Substitutions in a minibinder against an HPt domain-containing protein

The target was an HPt domain-containing protein, with the sequence: MSDGEAFDLPENASEYVDVETFEQILEMDDGDPEREFSRGLVIGFFEQAESTFDEMDGSIHKKDLAQLSSLGHFLKGSSATLGLFRVRDTCEKIQHLGALKDESGNLDIKEEEALRKITKLLPKMKQDYKAAEDWLKVFFEVEDEENDEPDDPKPLRAEPKAT

The starting minibinder, of 87 residues, had the sequence: SELVWSPNETALFMRLIAEAKQAVKELLEASDDFEEIGKQLLEKAEQLVEENKGKIPEERHVEAQRQGLRRMMLRIAEKEKEARENQ

In silico complex, binder last:
């Protein structure tokens, strides 16, 4: 029976990260109580992932499947390294679909079907990413937003929820 | 000045971490000689960073990445050593 509380992870860690993988990243801090190294790497990943999501959205609009495959392959590696297994798994599917293979990489599919499936996968991946990001921000004590002040007038006029 | 991880530097280091972990796995599968494994892991951390340091924009990032990979690999090996001793 090991001491599973070595890093004092927030609740439900295994729902968001592969705990063994993520803890290997934390080992790089060498006892730094502020975890500047691992926190910086994870914050860098947030920027990388969100930029990649934007590029994926643009590539869907342009029907650029080769770019979608490349972006999926890129983000898959980073996600795997941090232990974000749900994002990694969806990235792999996008990588295959962008190469005109089915989600498992086994059978050929047509461009229209590949694009349709990627279009459905991207919002799901963003949800899985957001859940993991929120969990990580709790662990690293990162502020969610910098201008959350309540005195901003609500933009009630132009933005009803998409219904 | 300020320490900021660019997207490209982040991507590079993520790859180096994956390569380092693969190296640890291969050494642990091939040997029970943890003193020799430790020596080889230190050499691997040096090799990975030196081969790529021209892509790392700041020297303090080079040193941090080198030491971080070293610590991670040695800790993985130490945990495996303890696991084998407890079997």
């Amino acid at each position: 029976m090991s001491d599973g509380e070595a890093f004092d992870l927030p609740e439900n860690a295994s729902e968001y990260v592969d705990v063994e993988t993520f803890e290997q990243i934390l080992e790089m801090d060498d006892g730094d109580p502020e975890r500047e190294f691992s926190r910086g790497l994870v914050i860098g990943f947030f920027e990388q992932a969100e930029s990649t999501f934007d590029e994926m959205d643009g590539s869907i609009h342009k029907k650029d499947l080769a770019q979608l495959s490349s972006l999926g392959h890129f983000l898959k590696g980073s996600s795997a390294t941090l232990g974000l297994f749900r994002v990694r798994d969806t990235c792999e599917k996008i990588q295959h679909l962008g190469a005109l293979k089915d989600e498992s990489g086994n059978l050929d599919i047509k461009e229209e079907e590949a694009l349709r499936k990627i279009t459905k996968l991207l919002p799901k991946m963003k949800q899985d990413y957001k859940a993991a990001e929120d969990w990580l921000k709790v662990f690293f004590e990162v502020e969610d937003e910098e201008n959350d002040e309540p005195d901003d007038p609500k933009p009630l006029r132009a933005e009803p929820k998409a219904t | 000045s300020e320490l900021v991880w660019s997207p490209n530097e982040t991507a590079l280091f993520m790859r180096l971490i994956a390569e380092a972990k693969q190296a640890v796995k291969e050494l642990l599968e091939a040997s029970d000689d943890f003193e020799e494994i430790g020596k080889q892991l230190l050499e691997k951390a040096e090799q990975l960073v030196e081969e790529n340091k021209g892509k790392i924009p700041e020297e303090r990032h080079v040193e941090a990445q080198r030491q971080g990979l070293r610590r991670m690999m040695l800790r993985i090996a130490e945990k495996e050593k303890e696991a084998r001793e407890n079997q």

All structures and effects on binding described here were computed by a structure prediction model, not measured in a laboratory.

In step 1, p.Met14Phe + p.Lys21Arg, both in binder helix 1, raised predicted affinity and became the running best. Phe14 lay against the same largely nonpolar target patch as the methionine (Leu41, Phe45, Ser78, Thr81 and Leu82), although a backbone hydrogen bond to Thr81 was lost. Arg21 kept the lysine's hydrogen bond to target Gln24 and added others to the target backbone at Thr21 and Thr81. A guanidinium group can donate hydrogen bonds in several directions, which may have helped, but the gain could not be assigned to either substitution.

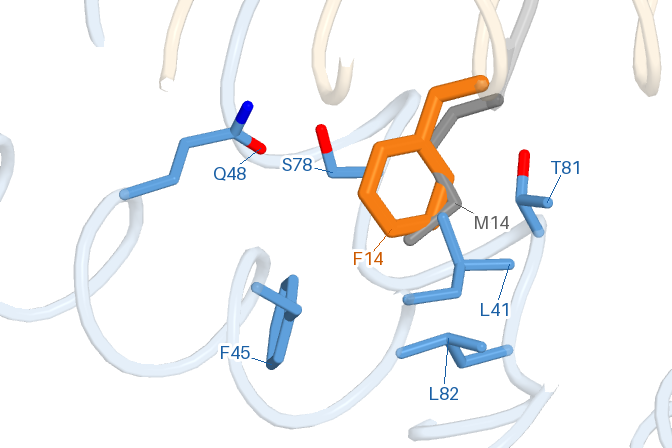
The p.Met14Phe site, with the old side chain in gray, the new one in orange, and target residues including Leu41, Phe45 and Leu82 in blue. Here and below, any dashes link polar atoms that lie close in one sampled model; the text follows the consensus of the predictions, so the two can differ.

Step 2, p.Gln67Arg in helix 3, was computed to be favorable and was carried forward. Gln67 had made no consistent contact, whereas the longer, positively charged arginine formed a salt bridge with Asp30 in a target loop. Charge pairing was the likeliest explanation, although nearby packing also shifted. Binder Ile17 met target Leu41, binder Leu69 met target Met28, and binder Phe13 drew away from target Met28, Phe37 and Leu41.

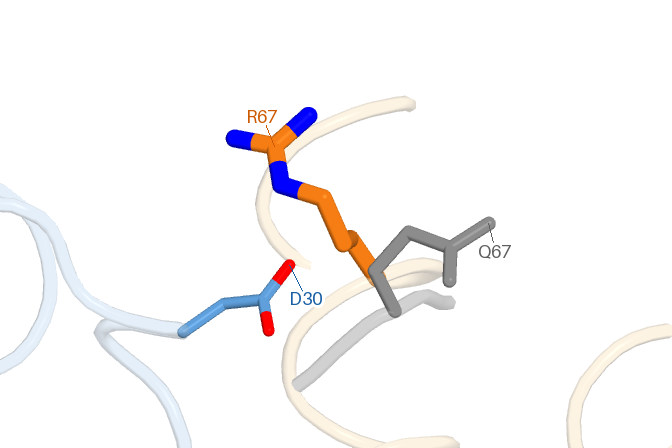
The p.Gln67Arg substitution beside target Asp30.

Step 3 introduced p.Glu2His in the binder's N-terminal loop and left predicted affinity about level, so it was not kept. Glu2 had only grazed target Glu36, while His2 rested against target Arg39 and hydrogen bonded to it. Binder Ile17 lost its contact with target Leu41. A hydrogen bond near a chain end competes with water and may have been worth little.

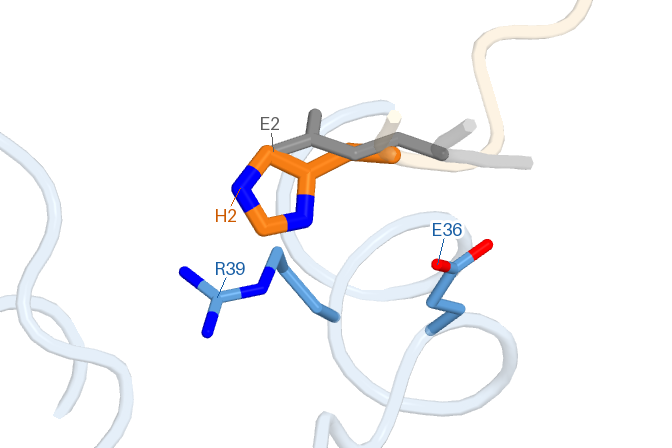
The p.Glu2His substitution with target Glu36 and Arg39.

With p.Leu69Phe + p.Arg71Glu in helix 3, step 4 lowered computed binding. Phe69 lay against target Met28, as the leucine had. In the running best, Arg71 formed salt bridges with target Glu27 and Asp30; glutamate removed them and placed a negative charge near Asp30. Repulsion from this acidic patch was a plausible cause, though not an isolated one, and renewed contact between binder Phe13 and target Phe37 did not make up the loss.

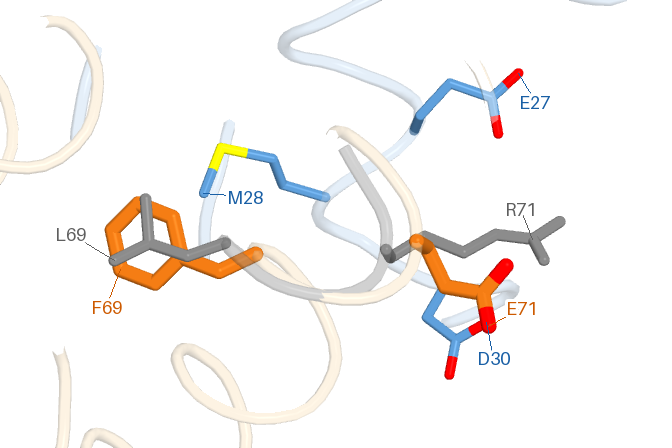
The p.Leu69Phe + p.Arg71Glu substitutions with target Glu27, Met28 and Asp30.

Step 5, p.Leu69Val + p.Arg71Gln, was predicted to be damaging. The shorter Val69 scarcely reached target Met28, and neutral Gln71 offered a hydrogen bond to target Asp30 in place of the arginine's salt bridges. Binder Trp5 and Ile17 also lost their packing against target Leu41. No like charges were brought together here, so thinner nonpolar packing, lost charge pairing or both may have been responsible.

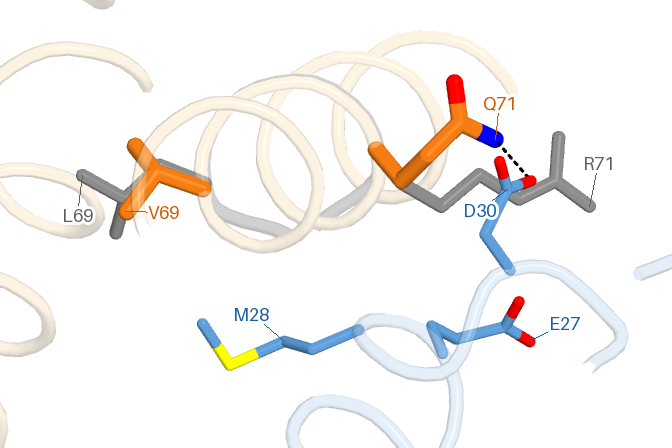
Target Glu27, Met28 and Asp30 around p.Leu69Val + p.Arg71Gln.

In step 6, p.Gln65Tyr in helix 3 was predicted to be tolerated, and the running best stood. Tyrosine leaned on target Phe37 just as glutamine had, so the aromatic ring found no new partner. Binder Ile17 left target Leu41, and binder Arg71 lost its salt bridge to target Asp30, with no evident net cost.

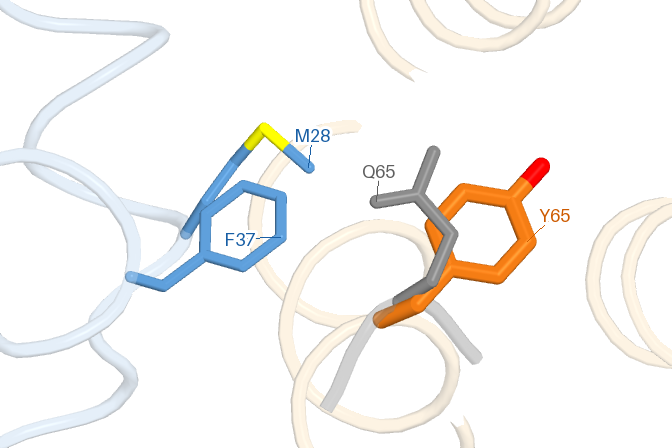
The p.Gln65Tyr substitution with target Met28 and Phe37.

Step 7 combined p.Phe14Tyr + p.Arg67His and gave a design less likely to bind, by the model. Tyr14 retained the phenylalanine's packing partners and added hydrogen bonds to the backbone of target Leu41 and Phe45. His67, probably mostly uncharged, hydrogen bonded to target Asp30 but formed no salt bridge. Binder Phe13 regained target Phe37 and Leu41, while binder Ile17 lost Leu41. Either the cost of burying a hydroxyl or the loss of positive charge could have outweighed the new hydrogen bonds.

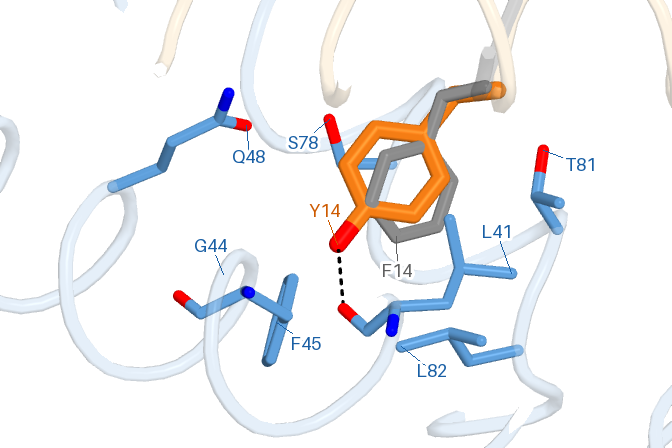
The p.Phe14Tyr substitution among target residues including Leu41, Gly44, Phe45 and Leu82.

Computed binding was essentially unchanged by p.Arg21Lys + p.Arg75Tyr in step 8, and neither substitution was retained. Lys21 hydrogen bonded to target Gln24 and the backbone of Thr81, but not to that of Thr21. In helix 3, Tyr75 gave up the salt bridge to target Glu27 and lay against Gln24 and Glu27. Unless opposing effects cancelled, neither arginine was essential, which also cautioned against crediting step 1 to Arg21 alone.

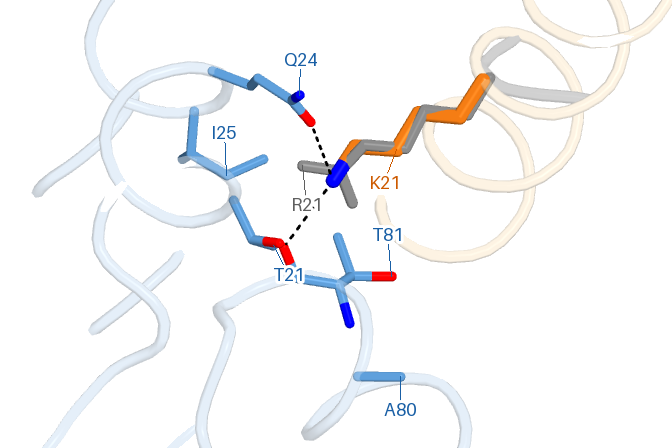
The p.Arg21Lys substitution with target Thr21, Gln24, Ile25, Ala80 and Thr81.

Step 9, p.Glu2Asp + p.Arg71Phe, was computed to be unfavorable. The shorter Asp2 lost what had been only a marginal contact with target Glu36. Phe71 still lay against target Glu27 and Asp30, but a nonpolar ring cannot pair with carboxylates and may shield them from water. That mismatch seemed the likelier cause, although the substitutions were not separated. Packing at binder Phe13 and Ile17 shifted as in step 7.

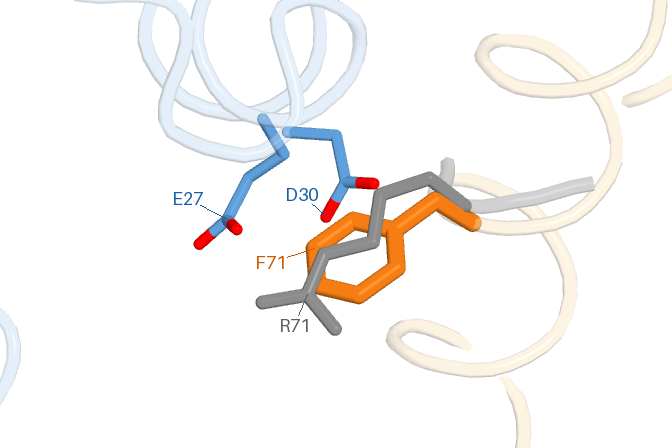
The p.Arg71Phe substitution beside target Glu27 and Asp30.

In step 10, p.Gly68Met in helix 3 made predicted affinity fall sharply. Gly68 had just brushed target Met28, whereas methionine pressed against both Met28 and Phe37. Although binder Phe13 also gained Phe37, binder Ile17, Leu69 and Arg71 lost their packing against target Leu41, Met28 and Glu27, respectively. Glycine probably let the helix sit close to the target, and a long side chain in that space appeared to disturb the surrounding fit.

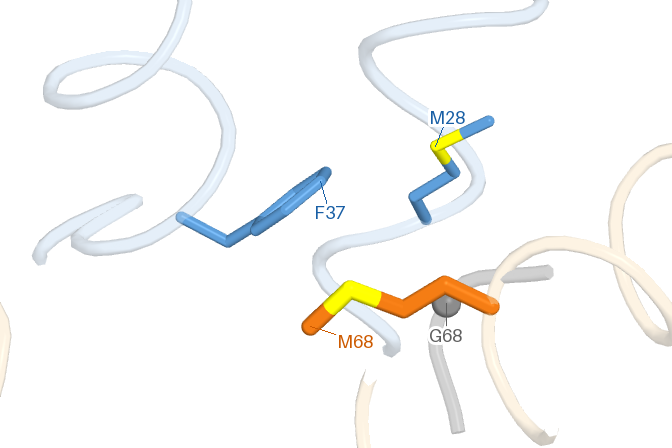
The p.Gly68Met substitution with target Met28 and Phe37.

Step 11, p.Arg67Lys, was predicted to be tolerated but did not replace the running best. Lys67 made only glancing contact with target Asp30, and the salt bridge disappeared. Read alongside step 2, this suggested that a positive charge near the acidic loop residue mattered more than a particular bridging geometry.

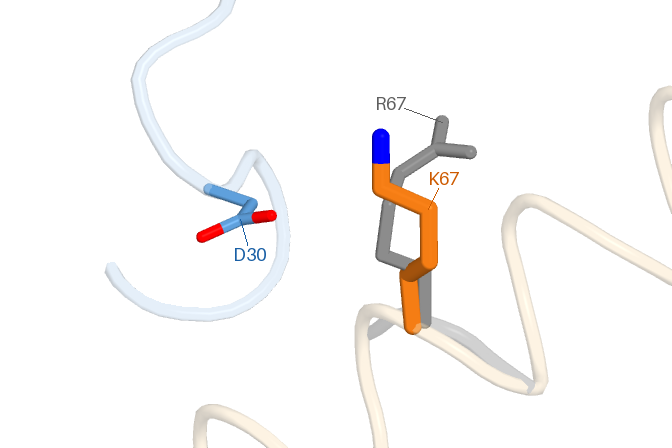
Target Asp30 next to p.Arg67Lys.

The helix 1 pair p.Ala11Val + p.Phe13Ile made no appreciable difference to predicted affinity in step 12 and was set aside. Ala11 had lain at the fringe of target Gln48 and Phe74, and Phe13 at the fringe of target Leu41. Val11 now settled against Phe74, and Ile13 against target Phe37 and Leu41. These gains may have been offset, since binder Trp5 and Ile17 lost Leu41 and binder Arg71 lost its salt bridge to target Asp30.

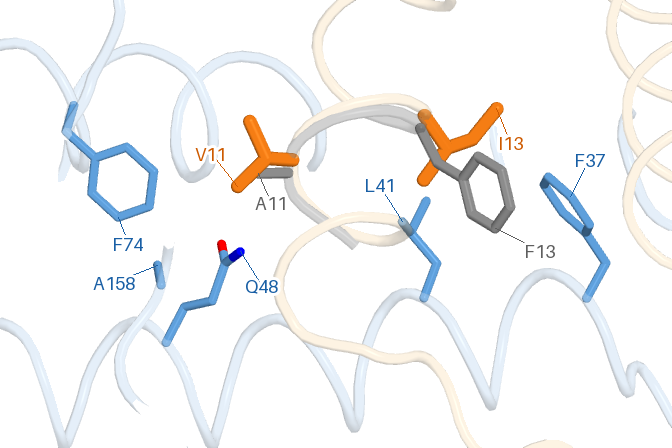
The p.Ala11Val + p.Phe13Ile substitutions with target residues including Phe37, Leu41, Gln48 and Phe74.

Step 13, p.Glu2Ile, was computed to be neutral and was not kept. Isoleucine, like glutamate, hardly reached target Glu36, while binder Ala11 gained contact with target Phe74. The similar outcomes for glutamate, histidine and isoleucine implied that binder position 2 contributed little.

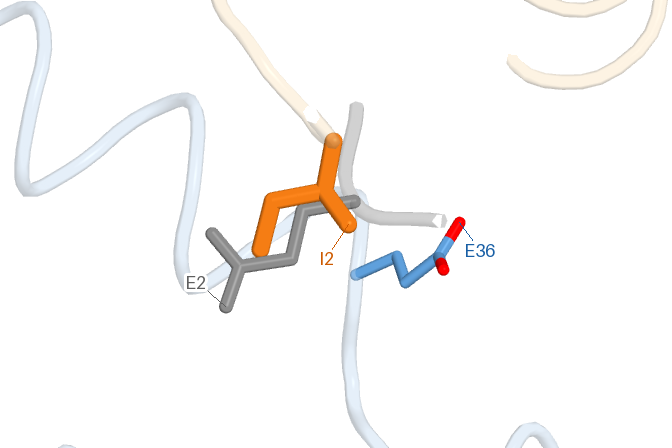
The p.Glu2Ile substitution near target Glu36.

In step 14, p.Phe13Val + p.Arg71Asn left computed binding about the same, and the running best was unchanged. Val13 engaged target Phe37 and Leu41, where phenylalanine had only skimmed Leu41. Asn71 replaced the salt bridges to target Glu27 and Asp30 with a hydrogen bond to Asp30. Binder Leu3 gained a backbone hydrogen bond to target Glu36, and binder Ile17 lost target Leu41. Arg71 was therefore replaceable in this setting, perhaps because the added contacts compensated for it.

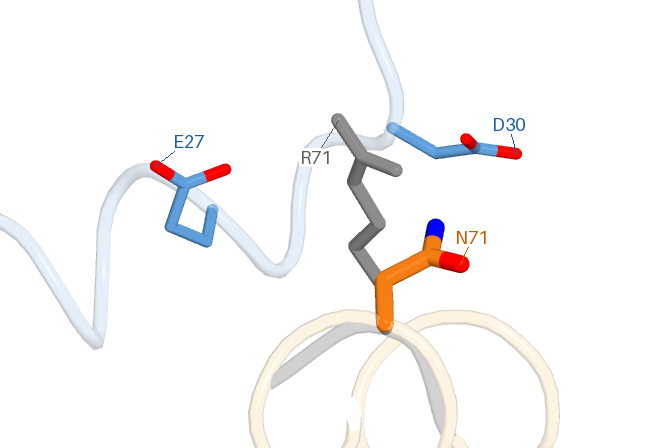
The p.Arg71Asn substitution with target Glu27 and Asp30.

Step 15, p.Phe14Lys, was predicted to be severely damaging. The binder adopted a different pose, in which residue 14 left target Leu41, Phe45, Ser78, Thr81 and Leu82. The lysine instead lay by target Met28 and formed salt bridges with Glu27 and Asp30. The nonpolar patch presumably could not accommodate a buried charge, and the new ion pairs did not make up for the original arrangement.

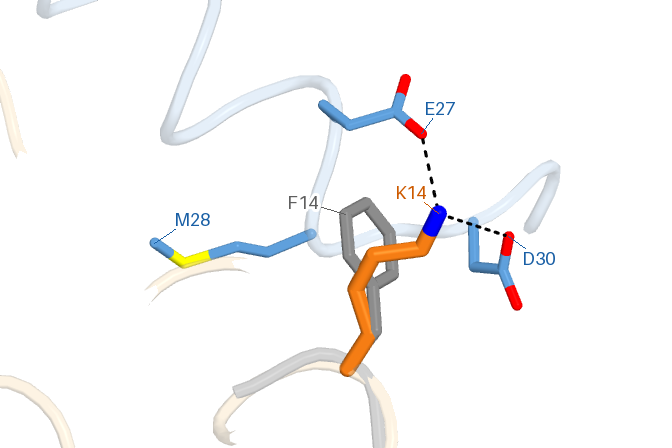
The p.Phe14Lys substitution with target Glu27, Met28 and Asp30, the old binder superimposed on the new pose.

With p.Trp5Leu + p.Phe14Met in step 16, predicted affinity rose, and the pair entered the running best. In the N-terminal loop, Trp5 had covered target Phe37, Gly40 and Leu41, whereas Leu5 met only Leu41. Met14 occupied the same patch as the phenylalanine. Binder Glu2 gained a salt bridge to target Arg39 and binder Phe13 returned to target Phe37, while binder Ile17 lost target Leu41 and binder Arg71 lost its bridge to target Asp30. Smaller, more flexible side chains may have eased the fit, but the contacts did not clearly explain the gain or show which substitution supplied it.

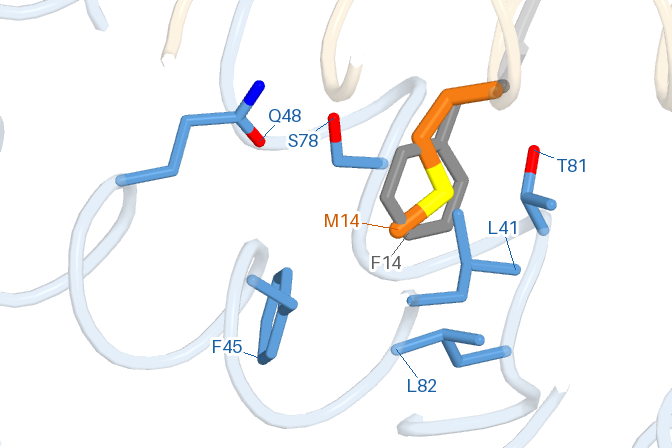
The p.Phe14Met substitution among target Leu41, Phe45, Gln48, Ser78, Thr81 and Leu82.

The design from step 16 was the best overall, with a confidently modelled interface and predicted binding far above that of the start. Because position 14 had returned to methionine, its net changes were p.Trp5Leu + p.Lys21Arg + p.Gln67Arg. Its sequence was: SELVLSPNETALFMRLIAEARQAVKELLEASDDFEEIGKQLLEKAEQLVEENKGKIPEERHVEAQRRGLRRMMLRIAEKEKEARENQ

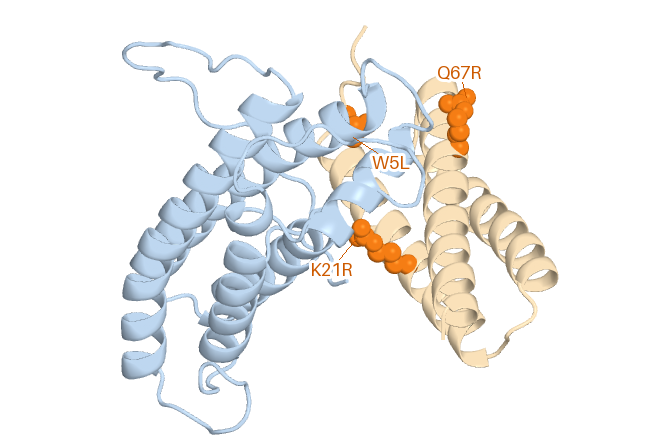
The whole final complex, with the target in pale blue, the binder in pale orange, and side chains that differ from the start as orange spheres.

Taken together, the predictions favored a nonpolar anchor on binder helix 1 and positive charge on helix 3. Position 14 suited methionine or phenylalanine against target Leu41, Phe45 and Leu82, and position 21 suited a long hydrogen bond donor facing target Gln24 and the Thr81 backbone. Leucine at position 5 was favored in combination with Met14. Binder Ile17, Leu69 and Met72 surrounded target Met28, although none was varied alone. Opposite target Glu27 and Asp30, the model favored arginine or lysine at position 67 and generally arginine at 71, while accepting Asn71 and Tyr75 in paired substitutions. Positions 2, 11, 13 and 65 accepted the alternatives tried without predicted gain. The predictions argued most strongly against a charge at position 14 and bulk in place of binder Gly68, and more tentatively against an acidic or aromatic side chain at position 71.